Antibody variants against a DUF167 domain-containing protein

The target was a DUF167 domain-containing protein from Candidatus Binatus sp., possibly a single domain of it. Its site comprised several strands, adjoining loops and the edge of a helix.

Target sequence: MTDPPNRRERAKPNDPSWMRIGVGEIVIDVSAQPRSSRRGVVRAGPQGLVIAVNSAPEKGKANDELIDYLADELRIPRAAIMMIRGATSRKKIIRIITHEPTRIAARLTRISNPE

Starting antibody Fv: VH: QVQLQQSGAEVKKPGESLKISCEASGYTSILYLIGWVRQMPGKGLEWMGIIGIYYGLTRYSPPFQGQVTITADRSITTAYLEWSSLKASDTAMYYCARLERREIGYVMDPWGQGTLVTVSS VL: DIQMTQSPDSLAVSLGERATINCESSQTLVFFNFGLDALAWYQQKPGQPPKLLISWASTRESGVPDRFSGSGSGTSFTLTISSLQAEDVAVYYCQQDLFLPFTFGQGTRLEIK

A model of the two together, with the target as the first chain:
């Protein structure tokens, strides 16, 4: 799936408080809930996109599962997802490198409304 | 060691088209971002827009949307700023700069030397 | 868009004295939950392109003399030159990089008194 090169892109009037849409990237504010029986987005709001994972927090296992979850949901390579802050914290800043920032932003918005 | 080389000064008439260039050297990254800044004579800096070199994705400041076109040729790591029909009010110095991603935010570093565009009858 | 307003528009300071330039943003520049401000300061000497001095409101870039310092947080920021030297004659700009489109302050012209 490819968009034409040189496609013009307009800034959206209001980004969600947990998401910043850049050029060739999206940055999100994530709060991890490790040791959960559920896996996936719990809620989204001013405190970030809250994502539950099954893994325990130690040894980076929860972080790995979080990245895998996002890669699967967004249908992007794991390598495109960088945890730039919060490796040892529940509160994290995650950078997603993408040539399709509009599609990724729409997908993130969609999953932020869990059923 | 990234360096940005801009094309030379231009003297044009209203209604003419123009395409100026910004060539990067010493940099090879898929995350390569070039921004354009206008400085009208005696005035401050105005952020015009940004392009990701590899995929051609652009974002414009609203006053410049539809007024200029930012493009790129990734094979020569060059960004372009283009007018289809120049106005006298386009007379300005035009800088390109790399947008360097920081852990949080962006900075413009380095800057090109500038391209002076003069549009007069 | 985030508006950036600098004060004063121009400033004359004697050699060796302290220069202070203020910058205000129309909204907070704090990045998410991490307490870092998405604000940079640039110096433009006559006839030259701008040069990055300070990022994250207070982080001095490599090669920038320690007489330059940045402070402030949220919506109010200050650039200070502790002992003005002749080569510091320039126009200084603040810029936010929190949200596209990025925006500059109108600039502050610094001269020797």

Numbering is sequential along each chain. All structures and binding effects described here came from computational prediction, not from experiments.

At the start, heavy-chain CDR-H2 lay against target V23, H99 and P101, while CDR-H3 reached E25, R85, I93 and R95. Light-chain CDR-L1 spread three phenylalanines across the target's strands, and CDR-L3 met R20 and G22.

1. Under the heavy-chain Y55R and G56A variant, interaction with the target was predicted to be strongly disfavoured. In CDR-H2, Y55 had packed against target H99, and G56 had only grazed R7. The variant could not be placed reliably, so its contacts were unknown. Arginine may have been a poor substitute for a ring, or alanine may have strained the loop. The starting design was retained.

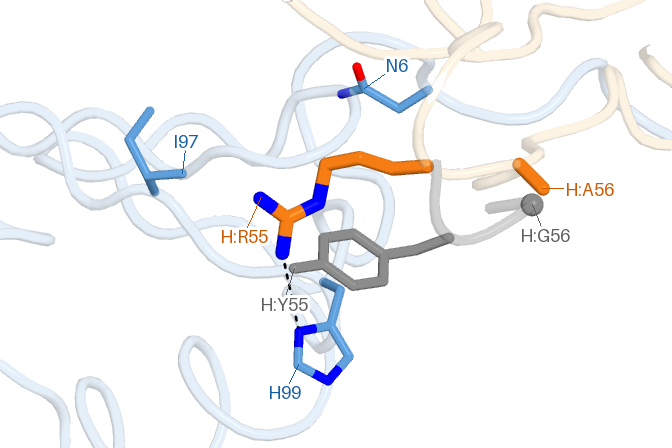
Heavy-chain Y55R and G56A near target N6, I97 and H99, with old side chains in gray, new ones in orange and target residues in blue. Each close-up shows one of several predicted models, with close polar atoms joined by dashes; only those that persist from model to model count as bonds in the text.

2. Heavy-chain R59K with light-chain F34Y seemed to diminish predicted affinity sharply. R59 had rested on target E9 and V23, and F34 on R85, K92 and I93. Again no dependable complex emerged. Lysine keeps the charge with less reach, while tyrosine adds a hydroxyl that may be costly to bury. Neither substitution was kept.

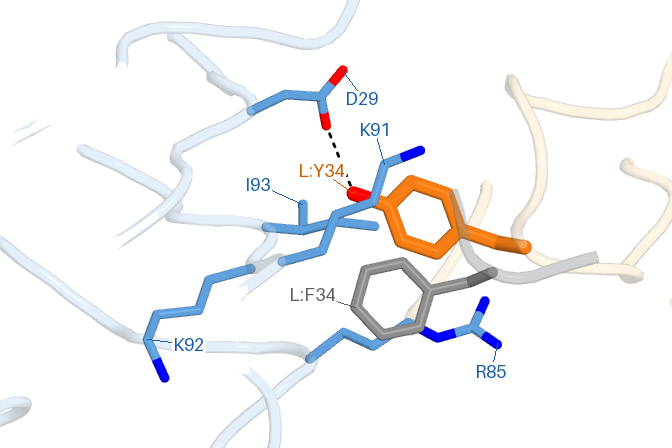
Light-chain F34Y with target D29, R85, K91, K92 and I93.

3. Heavy-chain Y55F with light-chain F99T appeared to improve predicted binding to the target. Where Y55 had packed only on target H99, F55 also reached G24, I97 and T98, suggesting that the ring settled better without its hydroxyl. T99, in CDR-L3, gave up the phenylalanine's contact with R20, and two CDR-H3 contacts also disappeared. The credit could not be divided, and both substitutions entered the best design so far.

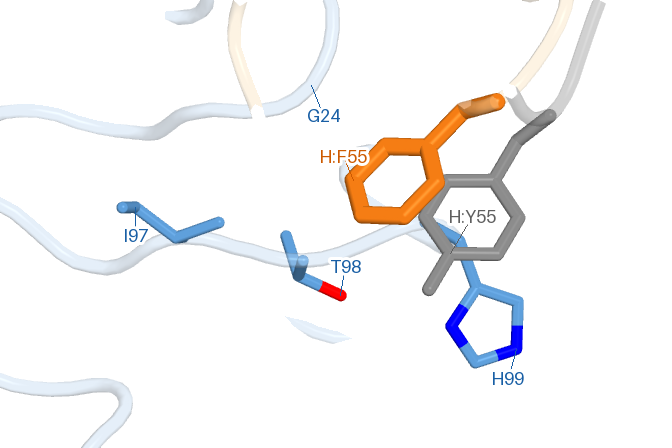
Heavy-chain Y55F with target G24, I97, T98 and H99.

4. With heavy-chain R59K and light-chain F31L, the modelled interaction was disfavoured. Position 59 made only marginal contact before and after. F31, however, had covered target R20, V27 and I93, whereas leucine merely brushed R20. The binder shifted, and light-chain F32 lost V27 and I28. A broad ring probably suited this strand surface better than a smaller branched side chain. The variant was dropped.

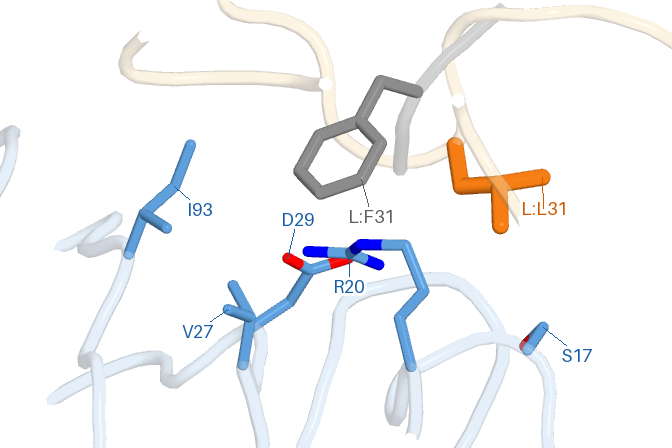
Light-chain F31L with target S17, R20, V27, D29 and I93.

5. Heavy-chain L57G and R59N seemed to lower predicted affinity. L57 had packed against target H99 and P101, but neither new residue held a steady contact. The binder moved, gaining contacts with R95 and V23 while heavy-chain F55 lost T98. Removing the leucine's nonpolar surface was a plausible cause, and the best design so far stood.

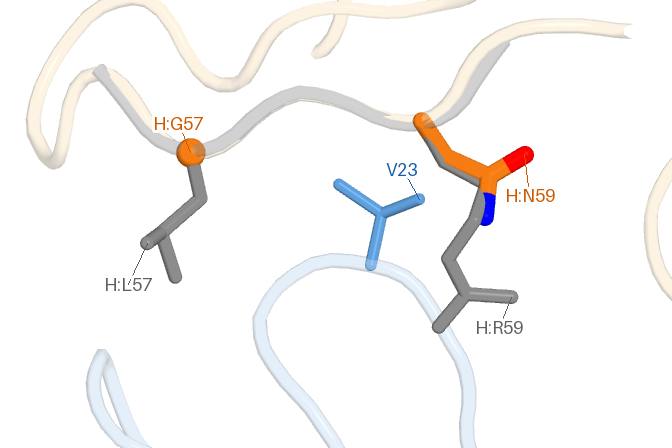
Heavy-chain L57G and R59N near target V23, with the old binder laid onto the new pose.

6. Heavy-chain I50V and L57Y appeared to have little effect on predicted binding. Valine still packed against target V23, and Y57 kept P101 while exchanging H99 for V23. In the shifted complex, heavy-chain R101 and Y106 gained hydrogen bonds to the V23 backbone, but F55 lost T98. Gains and losses may have cancelled, and neither substitution was adopted.

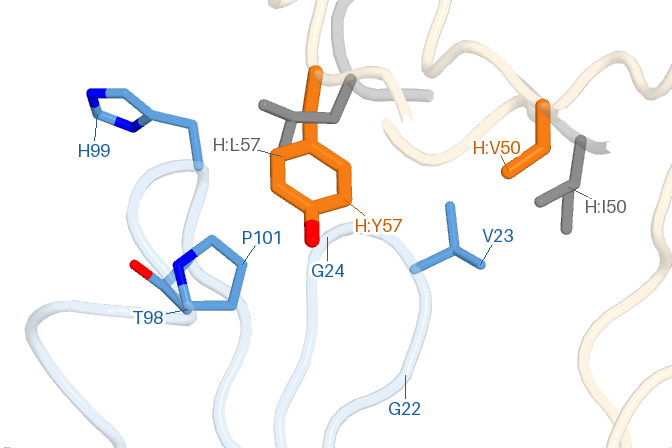
Heavy-chain L57Y and I50V with target G22, V23, G24, H99 and P101.

7. Under the variant combining heavy-chain L57N and light-chain F34Y, the computed interaction was heavily disfavoured. L57 had contacted target H99 and P101, and F34 had lain against R85, K91, K92 and I93. No reliable arrangement was found. Both substitutions put polar groups into packing positions, and F34Y had now appeared in two large setbacks, though never alone. Both were discarded.

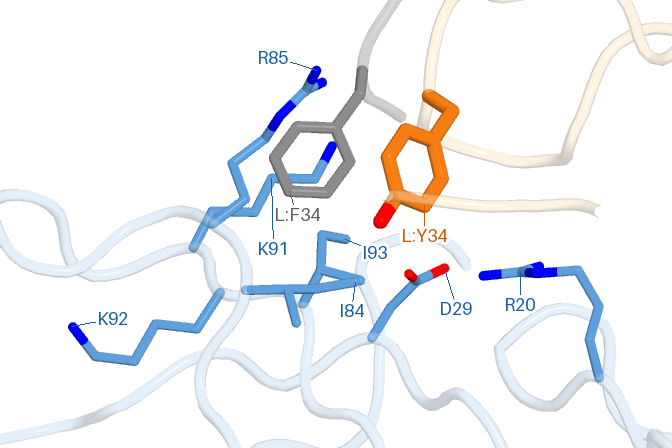
Light-chain F34Y with target R20, D29, R85, K91, K92 and I93.

8. Heavy-chain L31A and L57Y seemed to diminish predicted affinity. In CDR-H1, alanine lost the leucine's packing on target G24 and E25. Y57 again left H99, touching V23, G24 and P101, and the binder shifted much as in variant 6. Since that variant had tolerated L57Y, the shortened side chain at 31 was the likelier cause, although I50V was also absent here. The best design so far was unchanged.

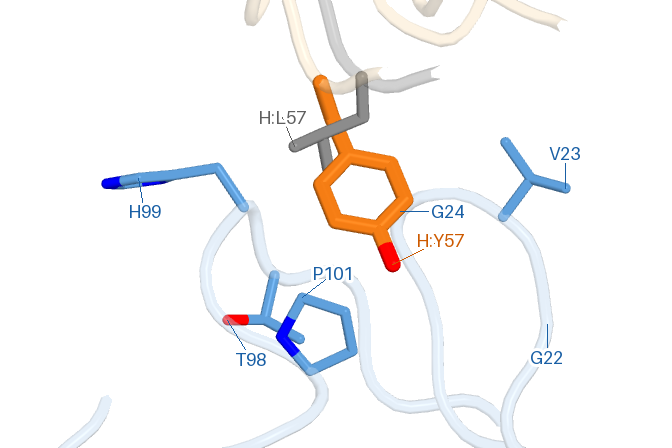
Heavy-chain L57Y with target V23, G24, T98, H99 and P101.

9. Heavy-chain I51F and Y106I appeared to impair predicted binding severely. I51 had scarcely touched target V23, whereas Y106, in CDR-H3, had hydrogen-bonded to E25. The new contacts could not be modelled with confidence. Isoleucine has no hydroxyl to offer a carboxylate, and phenylalanine may also have crowded CDR-H2. The pair was set aside.

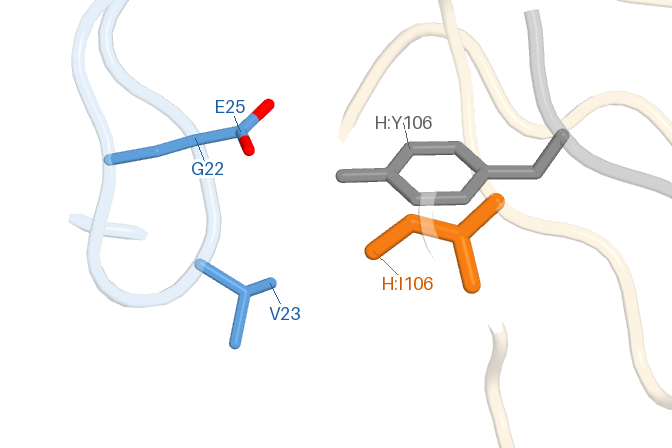
Heavy-chain Y106I with target G22, V23 and E25.

10. With heavy-chain I50V and light-chain F32G, the predicted interaction was favoured. V50 made lighter contact with target V23. F32 had covered W18 to R20, V27 to D29 and I93, while glycine only grazed D29. As the binder shifted, however, light-chain F31 spread onto W18, M19 and I28. The neighbouring rings may have been competing for one patch, with glycine allowing the loop to settle. Both substitutions joined the best design so far.

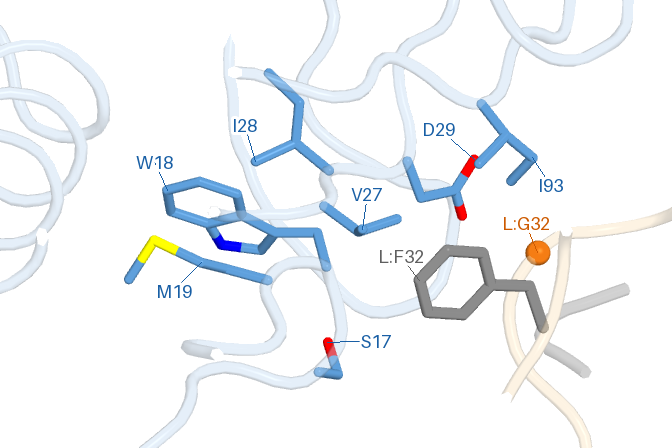
Light-chain F32G with target W18, M19, V27, I28, D29 and I93.

11. Heavy-chain I51N and Y106V seemed to reduce predicted affinity drastically, and were not kept. With no trustworthy complex, only the earlier contacts offered clues: I51 had brushed target V23, and Y106 had hydrogen-bonded to E25. Valine could not supply that bond either, but position 51 had changed again, so disruption of CDR-H2 remained equally possible.

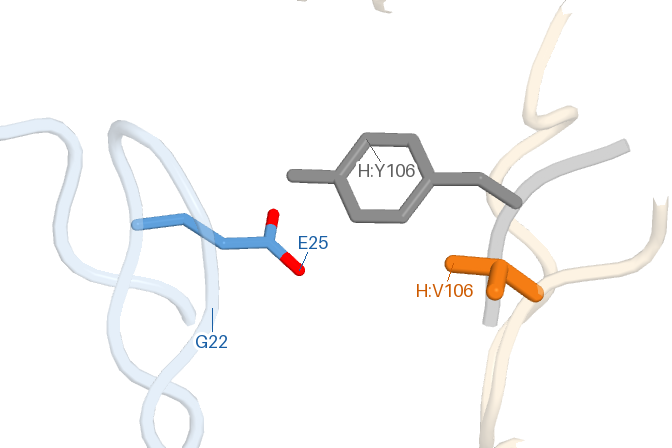
Heavy-chain Y106V with target G22 and E25.

12. Heavy-chain G52N with light-chain V30D appeared to improve predicted binding. G52 had barely reached target V23, but asparagine packed against it and hydrogen-bonded to its backbone. Heavy-chain V50 and L57 also closed onto V23, while heavy-chain L31 lost I97 and R59 lost V23. Light-chain position 30 had no steady contact either way, making N52 the more evident, though unproven, explanation. The pair was carried into the best design so far.

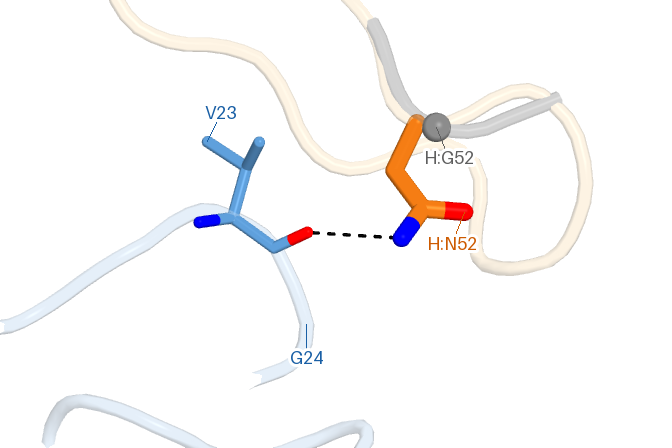
Heavy-chain G52N with target V23 and G24.

13. Under the light-chain F34W and L98K variant, the modelled interaction was disfavoured. Tryptophan kept the phenylalanine's packing and added a hydrogen bond to target D29. Lysine lost the leucine's contact with R20, perhaps through repulsion between like charges. Light-chain N33 gained bonds to P46 and Q47, but light-chain F31 lost W18, heavy-chain L57 lost V23, and heavy-chain R102 lost its backbone bond to R95. The new bonds apparently did not compensate, and the variant was dropped.

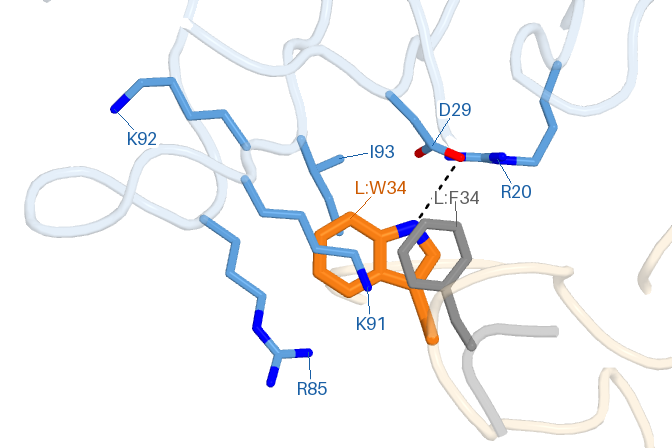
Light-chain F34W with target D29, R85, K91, K92 and I93, with the old binder laid onto the new pose.

14. Heavy-chain V50I with light-chain F31L seemed to diminish predicted affinity greatly. Isoleucine still packed on target V23, but leucine held none of F31's contacts with W18 to R20 and V27 to D29. Backbone bonds to K91 and R95 also vanished. The drop exceeded that of variant 4, possibly because F32 was no longer there to share the patch. Neither substitution was retained.

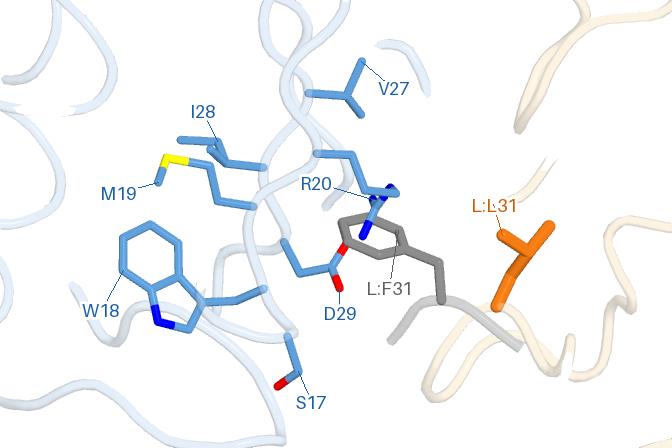
Light-chain F31L with target W18, M19, R20, V27, I28 and D29.

The best design overall was variant 12, carrying heavy-chain I50V, G52N and Y55F and light-chain V30D, F32G and F99T. Its interface was modelled confidently, and its predicted binding was far better than at the start.

Final sequence: VH: QVQLQQSGAEVKKPGESLKISCEASGYTSILYLIGWVRQMPGKGLEWMGVINIYFGLTRYSPPFQGQVTITADRSITTAYLEWSSLKASDTAMYYCARLERREIGYVMDPWGQGTLVTVSS VL: DIQMTQSPDSLAVSLGERATINCESSQTLDFGNFGLDALAWYQQKPGQPPKLLISWASTRESGVPDRFSGSGSGTSFTLTISSLQAEDVAVYYCQQDLTLPFTFGQGTRLEIK

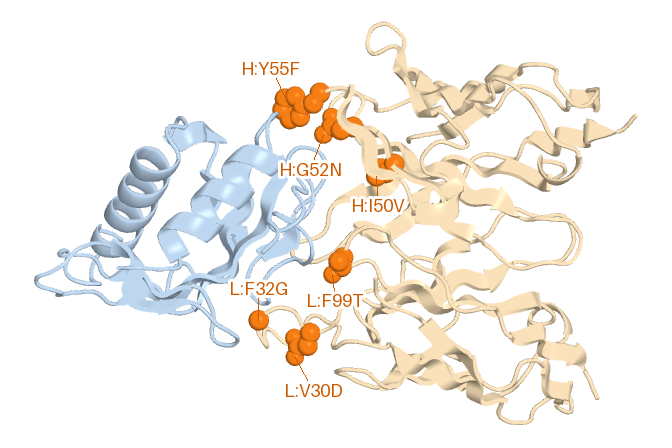
The final complex, with the target in pale blue, the binder in pale orange and side chains that differ from the start as orange spheres.

The predictions favoured phenylalanines at three places: light-chain 31 across target W18 to R20 and V27 to D29, light-chain 34 against R85 and K91 to I93, and heavy-chain 55 beside I97 to H99. Glycine at light-chain 32 seemed to give F31 room. Around target V23, they favoured asparagine at heavy-chain 52 for the backbone bond, with nonpolar packing from heavy-chain 50 and 57. Heavy-chain Y106 supplied a hydrogen bond to E25, and the untested R101 and E103 formed salt bridges with E25 and R85. Light-chain L98 packed on R20, to which T99 now hydrogen-bonded.

The predictions argued against leucine at light-chain 31, tyrosine or tryptophan at light-chain 34, added positive charge near target R20 or H99, shortening heavy-chain L31 or L57, and replacing heavy-chain I51 and Y106 together. Because every substitution came paired with another, each of these preferences remained an inference.